# Fitting a nanobody to a HigA antitoxin

A phenylalanine on one of the target's helices was the landmark of this site, with a leucine and an arginine about a turn away and a short glycine-threonine-threonine loop just before it. The target was a HigA family addiction module antitoxin from an unclassified Terasakiella, possibly just one domain of it, and the binder was a 125-residue nanobody.

Target sequence: MTQDIIRREDLHKIDFSDICDGGTLVPVHPGEIILEDFLKPLDMTPYRLAKELHVPVNRMTAIVNGERAVTVDTGMRLSKFFGTTVEFWLRLQNAYDMSVTKVDLSKITPCNETAIQ

Starting nanobody: QVQLQESGGGLVQPGGSLRLSCAASGLFFDAYAMGWFRQAPGKEREFVAMITGNGERTDYADSVKGRFTISRDNGKNTVYLQMDSLKPEDTAVYYCAAGVPKRSGDRLTILPKSWGQGTQVTVSS

A model of the two together, with the target as the first chain:
């Protein structure tokens, strides 16, 4: 069940609220979407998907297990095979990366402040 | 999960036209195939039309080919069914569905994950 956070944000269109029931969204790796929303309903293994996409089996199993990113190349293959847009897979991966990436920004000075010399 | 809401049903004379709309809420509209099914009284729900998430493939039940057209607007999260040359046998509750494409012989259908509530279409003099 979606919580209606989408009605009030222009920037929240990339949120995947179907994994969260009324609270803080939990980031989901694209591999979980591949497994739960595509493979299981179709009774298809990651092994067979790898063969259909013409990619190494270990790449596909790593993606499904959340250990490896969906690249543009893999996203294009998924979109052709499942009839999705390519952008869907890339948005999922980007959202996941943003949720788990930690960067120390303390040494970076905004450009407008460096001009105050 | 996607939530689906149909609209556009009603009463129409034979030979008339209706356009059904299905608004989707939630995420991933462009990942899912969308389709229409219908159920007449006393009959099982039957496939009518489908369109893939990227819009590149459509398919139809034989009984509606040439008369019905499915389309989608991913910018508005909406799928449409244009129904022309309506016949009394088209009378049914029409359901929007979202899911994954499924090949059945030479036809592409949907394995539904989510359903709308349905909208009544009645074709009668």
């Amino acid at each position: 069940m979606t919580q209606d956070i989408i009605r009030r944000e222009d920037l929240h269109k990339i949120d995947f609220s179907d994994i969260c029931d009324g609270g803080t969204l939990v980031p989901v790796h694209p591999g979980e979407i591949i497994l739960e929303d595509f493979l299981k309903p179709l009774d298809m293994t990651p092994y067979r998907l790898a063969k259909e996409l013409h990619v190494p089996v270990n790449r596909m199993t790593a993606i499904v297990n959340g250990e490896r990113a969906v690249t543009v190349d893999t996203g294009m293959r998924l979109s052709k095979f499942f009839g999705t847009t390519v952008e869907f897979w890339l948005r999922l991966q980007n959202a996941y990366d943003m949720s788990v990436t930690k960067v120390d920004l303390s040494k970076i000075t905004p450009c407008n402040e460096t001009a105050i010399q | 999960q996607v939530q689906l809401q149909e609209s556009g049903g009603g009463l129409v004379q034979p030979g008339g036209s209706l356009r059904l709309s299905c608004a989707a809420s939630g995420l991933f509209f462009d990942a899912y195939a969308m389709g229409w099914f219908r159920q007449a009284p006393g009959k099982e729900r039957e496939f009518v039309a489908m369109i893939t998430g990227n819009g590149e493939r459509t398919d139809y039940a034989d009984s509606v080919k040439g008369r019905f057209t499915i389309s989608r607007d991913n910018g508005k999260n909406t799928v449409y069914l244009q129904m022309d040359s309506l016949k009394p046998e088209d009378t049914a509750v029409y359901y929007c569905a979202a899911g994954v494409p499924k090949r059945s012989g030479d036809r592409l259908t949907i394995l539904p994950k989510s359903w709308g509530q349905g909208t009544q279409v009645t074709v009668s003099s």

Every structure here was modeled, and every verdict on binding was a prediction drawn from those models rather than a measurement. Numbering runs sequentially along each chain and follows no antibody scheme.

In the starting model, CDR1 lay against that phenylalanine, Phe88, and its neighbors. CDR2 met the target's Gly83 to Thr85 loop, and CDR3 reached the helix bearing Asp37, Phe38, Pro41 and Leu42. Each round made one mutation in the template, meaning the best design up to that point.

## CDR1 and the surface around the target's Phe88

Round 1 tried A31I. The binder's Ala31 had rested against Thr84 and Phe88 of the target. Against the template, the mutant likely lost on binding. The model could no longer place the nanobody reliably, so there were no new contacts to read. A branched isoleucine may have needed more room than this spot offered.

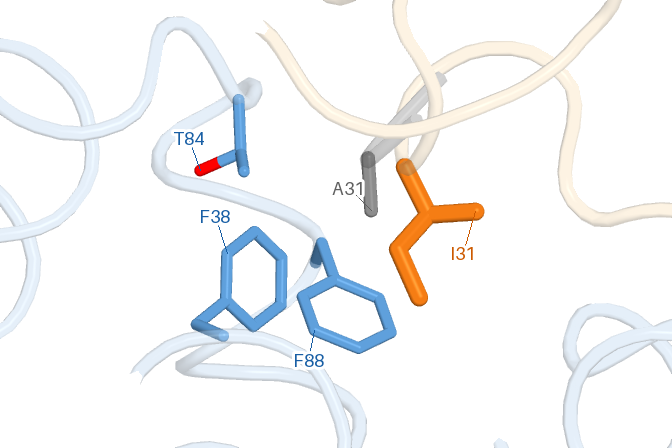
A31I near the target's Phe38, Thr84 and Phe88, with the old side chain in gray, the new one in orange and target residues in blue. The close-ups each come from a single predicted structure, whose polar contacts are dashed; a bond that most other predictions lack is treated as absent in the text.

Round 2 made F28V, replacing a binder ring that lay against the target's Phe16, Phe88 and Leu92. Predicted affinity went down, and again no trustworthy pose emerged. Valine is hydrophobic too, but it is short and branches right beside the backbone, so it was probably a poor stand-in for a flat ring.

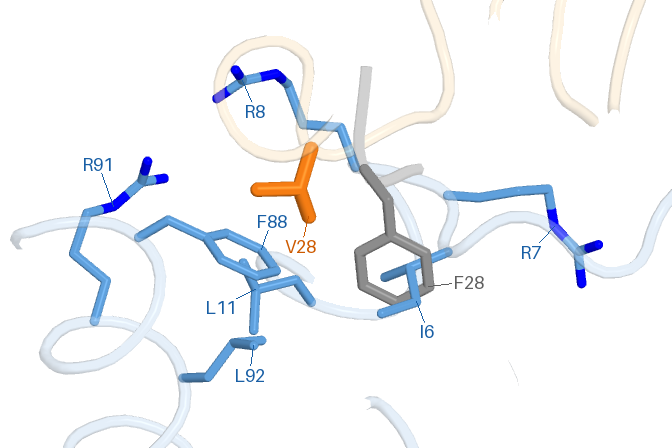
F28V with target residues including Phe88, Arg91 and Leu92.

Round 3 put F28I at the same position, again removing the ring from the target's Phe16, Phe88 and Leu92. The predicted effect was a reduction in binding. The pose was uncertain here as well. An extra carbon did not rescue the valine result, which suggested that shape mattered more than greasiness.

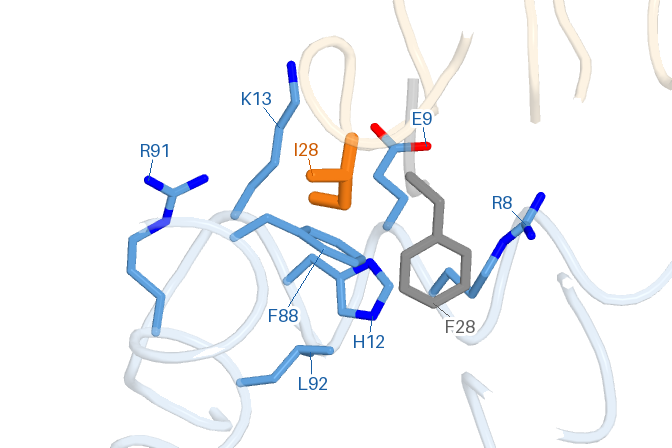
F28I with target residues including Phe88, Arg91 and Leu92.

Round 4 was Y32F, which took the hydroxyl off a binder tyrosine that hydrogen-bonded to the target's Asp37. The modeled interaction came out neither stronger nor weaker, and the template stayed. Phenylalanine cannot make that side-chain bond, but with no dependable pose for the mutant, the tie was weak evidence that the hydroxyl was dispensable.

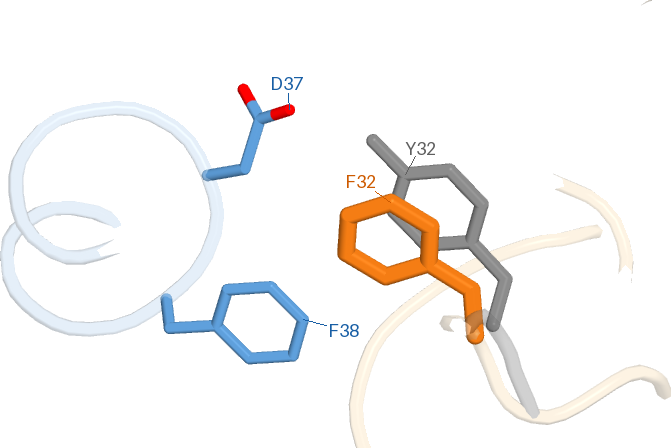
Y32F laid onto the earlier design's pose, beside the target's Asp37 and Phe38.

Round 5 tried A31G, removing the methyl group that sat against the target's Thr84 and Phe88. It likely won on binding by a wide margin and became the template. Gly31 only grazed the target's Phe38, Thr84 and Phe88, but the nanobody shifted. Its Tyr32 now lay against Phe38 and Phe88, and its Phe28 reached Arg91. Together with A31I, this suggested that even a methyl was in the way, and that removing it let the neighboring rings settle. Glycine's backbone freedom may also have helped.

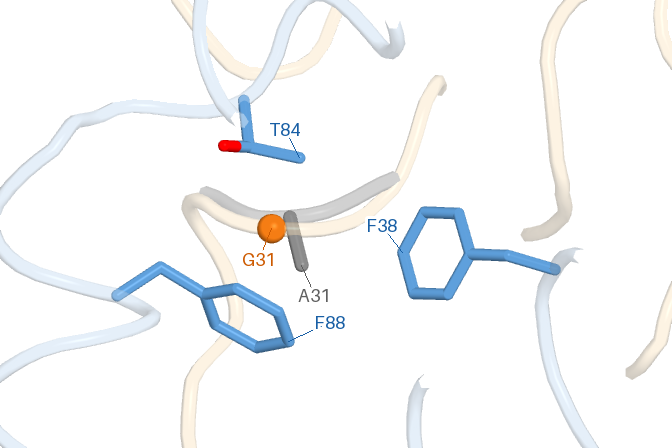
A31G beside the target's Phe38, Thr84 and Phe88.

Round 6 made F28H. In the new template, the binder's Phe28 touched the target's Phe88, Arg91 and Leu92. Predicted affinity went up, and the histidine was carried forward alongside Gly31. His28 kept Phe88 and Leu92 but let go of Arg91, so added contacts did not explain the gain. A smaller, more polar flat ring may have suited the edge of this hydrophobic patch.

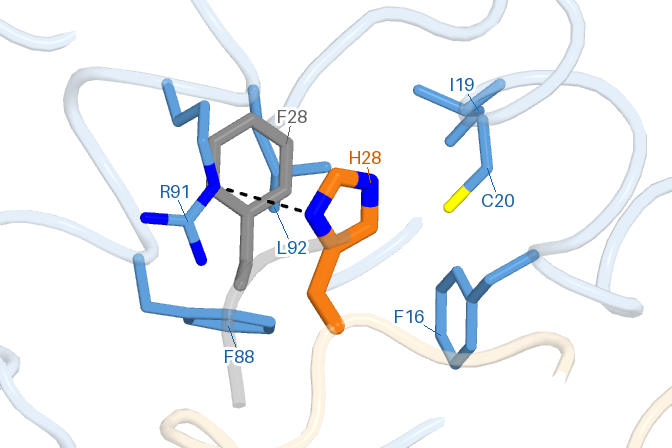
F28H with target residues including Phe16, Phe88, Arg91 and Leu92.

Round 7 was G26A, at a binder glycine that had no stable contact with the target. Judged against the template, the computed effect was a reduction in binding. Ala26 made no lasting contact either, so the interface offered no explanation.

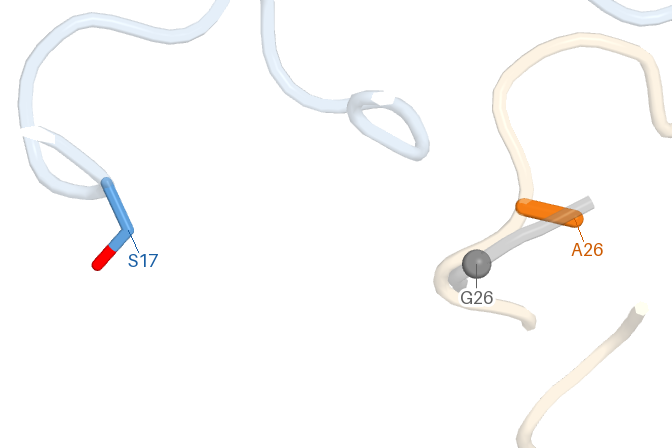
G26A near the target's Ser17.

Round 8 tried H28I, replacing the binder histidine that leaned on the target's Phe88 and Leu92. The predicted interaction became weaker. Ile28 touched the same residues, but the pose moved. Isoleucine had now fared poorly with either alanine or glycine at binder position 31, supporting the idea that branching near the backbone fitted badly at position 28.

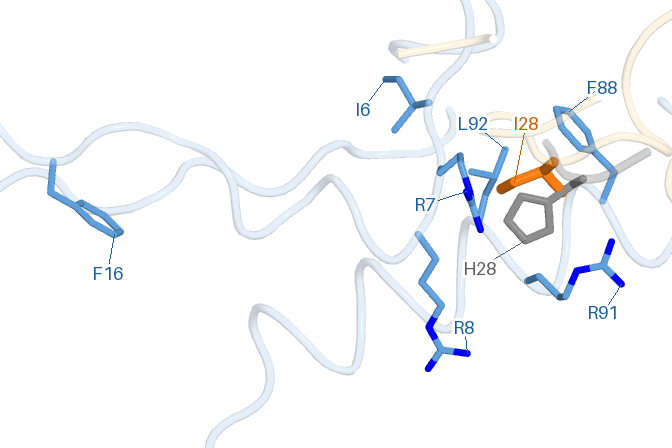
H28I with target residues including Phe16, Phe88, Arg91 and Leu92.

## CDR1 from its start to the target's Thr85 and Arg91

Round 9 made D30A. The binder's Asp30 had nestled against the target's Thr85, hydrogen-bonding to it both backbone to backbone and through a side chain, and had formed a salt bridge with Arg91. The mutant likely lost on binding, and heavily. Ala30 still touched Thr85, but the hydrogen bonds and salt bridge were gone. Simple contact apparently could not replace that polar network.

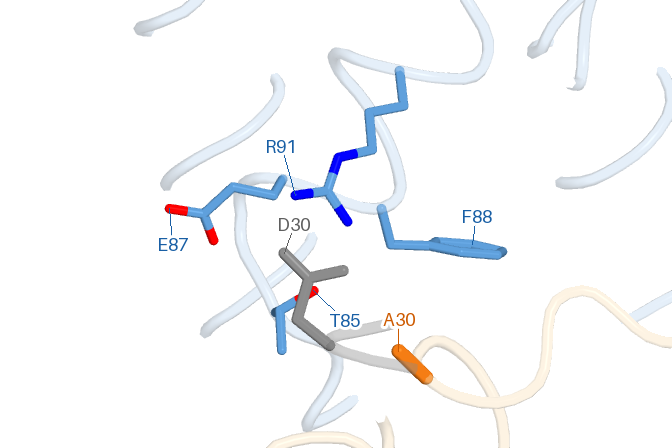
D30A with the target's Thr85, Glu87, Phe88 and Arg91.

Round 10 was H28R, another replacement for the binder ring against the target's Phe88 and Leu92. Predicted affinity stayed about level, and the template kept histidine. Arg28 lay against the same residues. Its unbranched stem and flat guanidinium group may have served much as a ring did, so aromaticity did not seem essential.

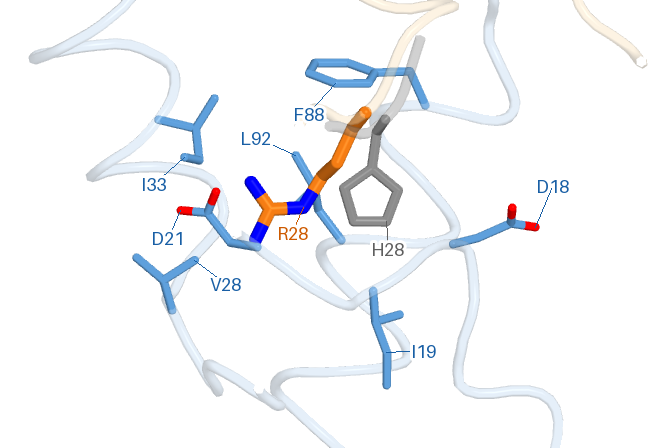
H28R with target residues including Ile19, Ile33, Phe88 and Leu92.

Round 11 tried G26S, giving a small polar side chain to the binder glycine that had no regular target partner. The modeled effect on binding was a reduction. Ser26 found no steady partner for its hydroxyl, and as with alanine, the contacts left the loss unexplained.

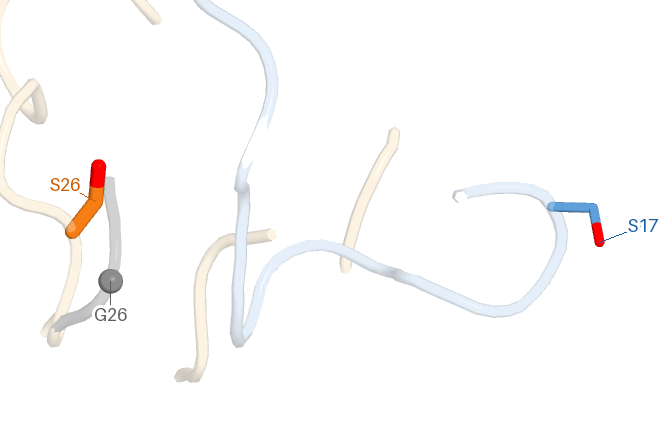
G26S near the target's Ser17.

Round 12 made D30N, swapping a carboxylate for an amide in the binder residue that bonded to the target's Thr85 and paired with Arg91. The predicted interaction became far weaker. Asn30 kept the hydrogen bonds and packing with Thr85 and lost only the salt bridge. Because asparagine is nearly the same shape as aspartate, this was the cleanest hint that the negative charge itself mattered.

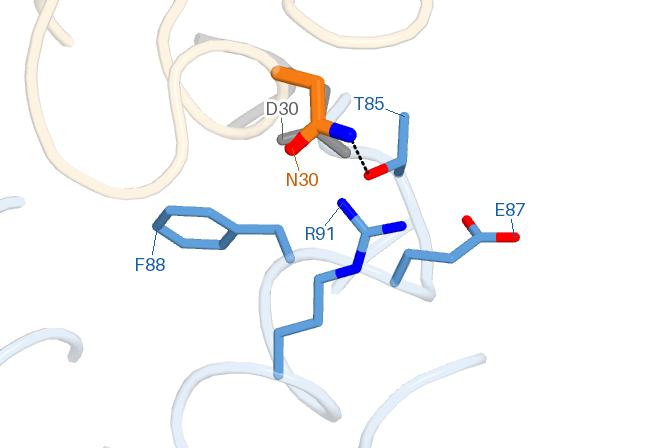
D30N with the target's Thr85, Glu87, Phe88 and Arg91.

Round 13 was G26M, placing a long, flexible side chain where the binder's Gly26 had no consistent target contact. It likely tied on binding, and glycine stayed. Met26 did not engage the target either. Since methionine was tolerated where alanine and serine were not, neither crowding nor a strict need for glycine accounted for this position.

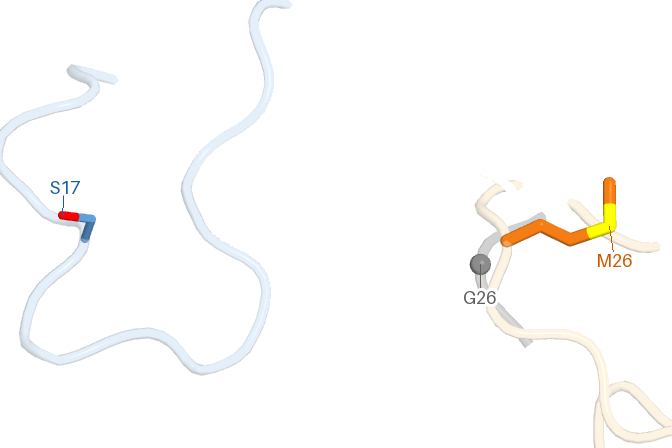
G26M near the target's Ser17.

Round 14 tried L27P. The binder's Leu27 had touched the target's Asp15 in the starting design but had no persistent contact in this template. Predicted affinity fell. Pro27 also stayed clear of the target, so any cause was probably indirect. Proline restricts the backbone and lacks an amide hydrogen, which could have distorted the loop next to His28.

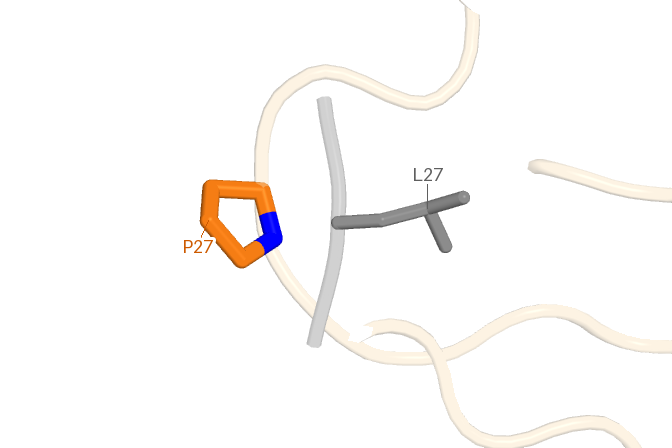
L27P with the old binder laid onto the new pose and no target residue close enough to draw.

Round 15 made Y32I. By then the binder's Tyr32 hydrogen-bonded to the target's Asp37 and rested against Asp37, Phe38 and Phe88. The computed effect was a reduction in binding. Ile32 held none of those contacts and the pose shifted, with the binder's Lys102 now touching the target's Leu42. Given the earlier tie for phenylalanine, the ring's reach and flat face may have mattered more than its hydroxyl, though that tie came from another template and an uncertain pose.

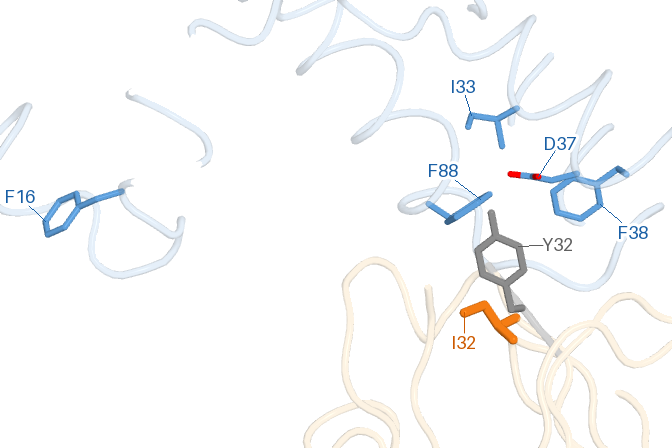
Y32I with target residues including Asp37, Phe38 and Phe88.

Round 16 was D30G, stripping the side chain from the binder aspartate that engaged the target's Thr85 and Arg91. The modeled interaction became weaker. Only the backbone hydrogen bond to Thr85 survived. Every replacement at this position had lost the salt bridge and fallen behind, although the contacts did not show why glycine suffered less than alanine or asparagine.

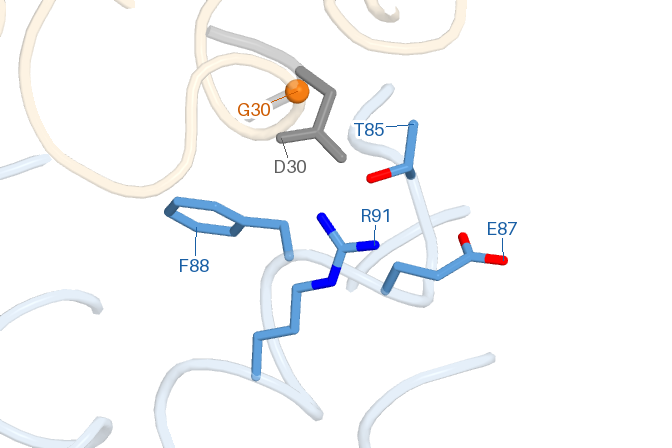
D30G with the target's Thr85, Glu87, Phe88 and Arg91.

## CDR2 and the target's Gly83 loop

Round 17 tried N54Q. The binder's Asn54 lay along the target's Gly83, Thr84 and Thr85, with a backbone-to-backbone hydrogen bond to Gly83 and another bond to the backbone of Thr84. The mutant likely lost on binding by a large margin. Gln54 kept the Gly83 bond and still touched the threonines, but the Thr84 bond and the packing on Gly83 disappeared as the pose shifted. The extra methylene probably carried the amide past its partner, and a backbone acceptor or donor has little freedom to follow.

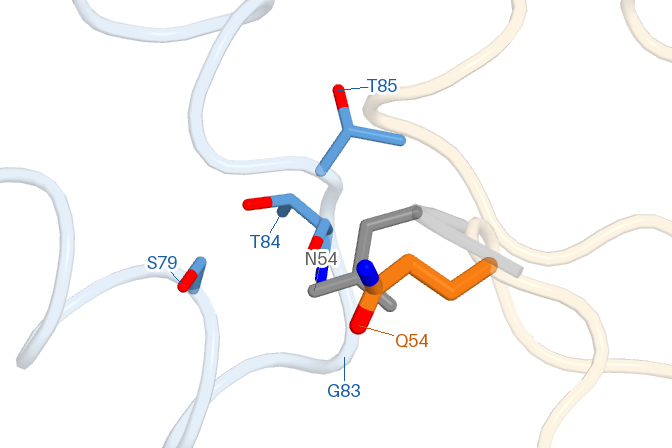
N54Q with the target's Ser79, Gly83, Thr84 and Thr85.

## CDR3 and the target's Pro41

Round 18 made L111V, shortening a binder side chain that sat on the target's Pro41. Predicted affinity rose, and the mutant became the template. Val111 still touched Pro41, while the binder's Val100 gained contact with Pro41 and its Lys102 with Leu42. The smaller residue plausibly let CDR3 lie closer along the helix.

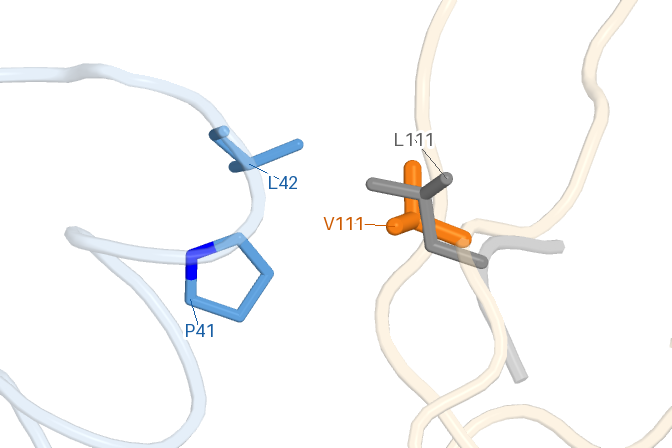
L111V beside the target's Pro41 and Leu42.

## The whole interface

The best design carried F28H/A31G/L111V. It was predicted to bind far better than the starting nanobody, and its interface was modeled with confidence.

Final nanobody: QVQLQESGGGLVQPGGSLRLSCAASGLHFDGYAMGWFRQAPGKEREFVAMITGNGERTDYADSVKGRFTISRDNGKNTVYLQMDSLKPEDTAVYYCAAGVPKRSGDRLTIVPKSWGQGTQVTVSS

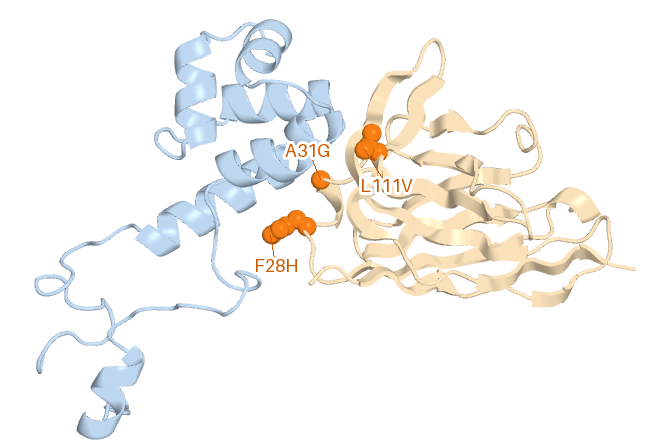
The final complex, with the target in pale blue, the binder in pale orange and the side chains that differ from the start as orange spheres.

The predictions favored a binder with closely matched polar anchors: a negatively charged Asp30 facing the target's Thr85 and Arg91, and the short amide of Asn54 against the Gly83 to Thr85 loop. Around the target's Phe88, they favored histidine at binder position 28, with arginine about equal, glycine at 31, and an aromatic ring at 32, where tyrosine also reached the target's Asp37. On the target's Pro41, they preferred a compact valine to leucine at binder position 111. The binder's Gly53 backbone bond to Gly83, its Val100 against Phe38, Pro41 and Leu42, and its Lys113 salt bridge to Asp37 also contributed to the modeled interface, but were never tested by mutation.

The models argued against neutralizing binder position 30, lengthening 54, adding bulk at 31, or putting β-branched residues at 28 or 32. Proline at 27 and alanine or serine at 26 also fared poorly, despite lacking steady target contacts. Overall, the predictions favored keeping the polar anchors intact and trimming side chains where that let their neighbors reach the target.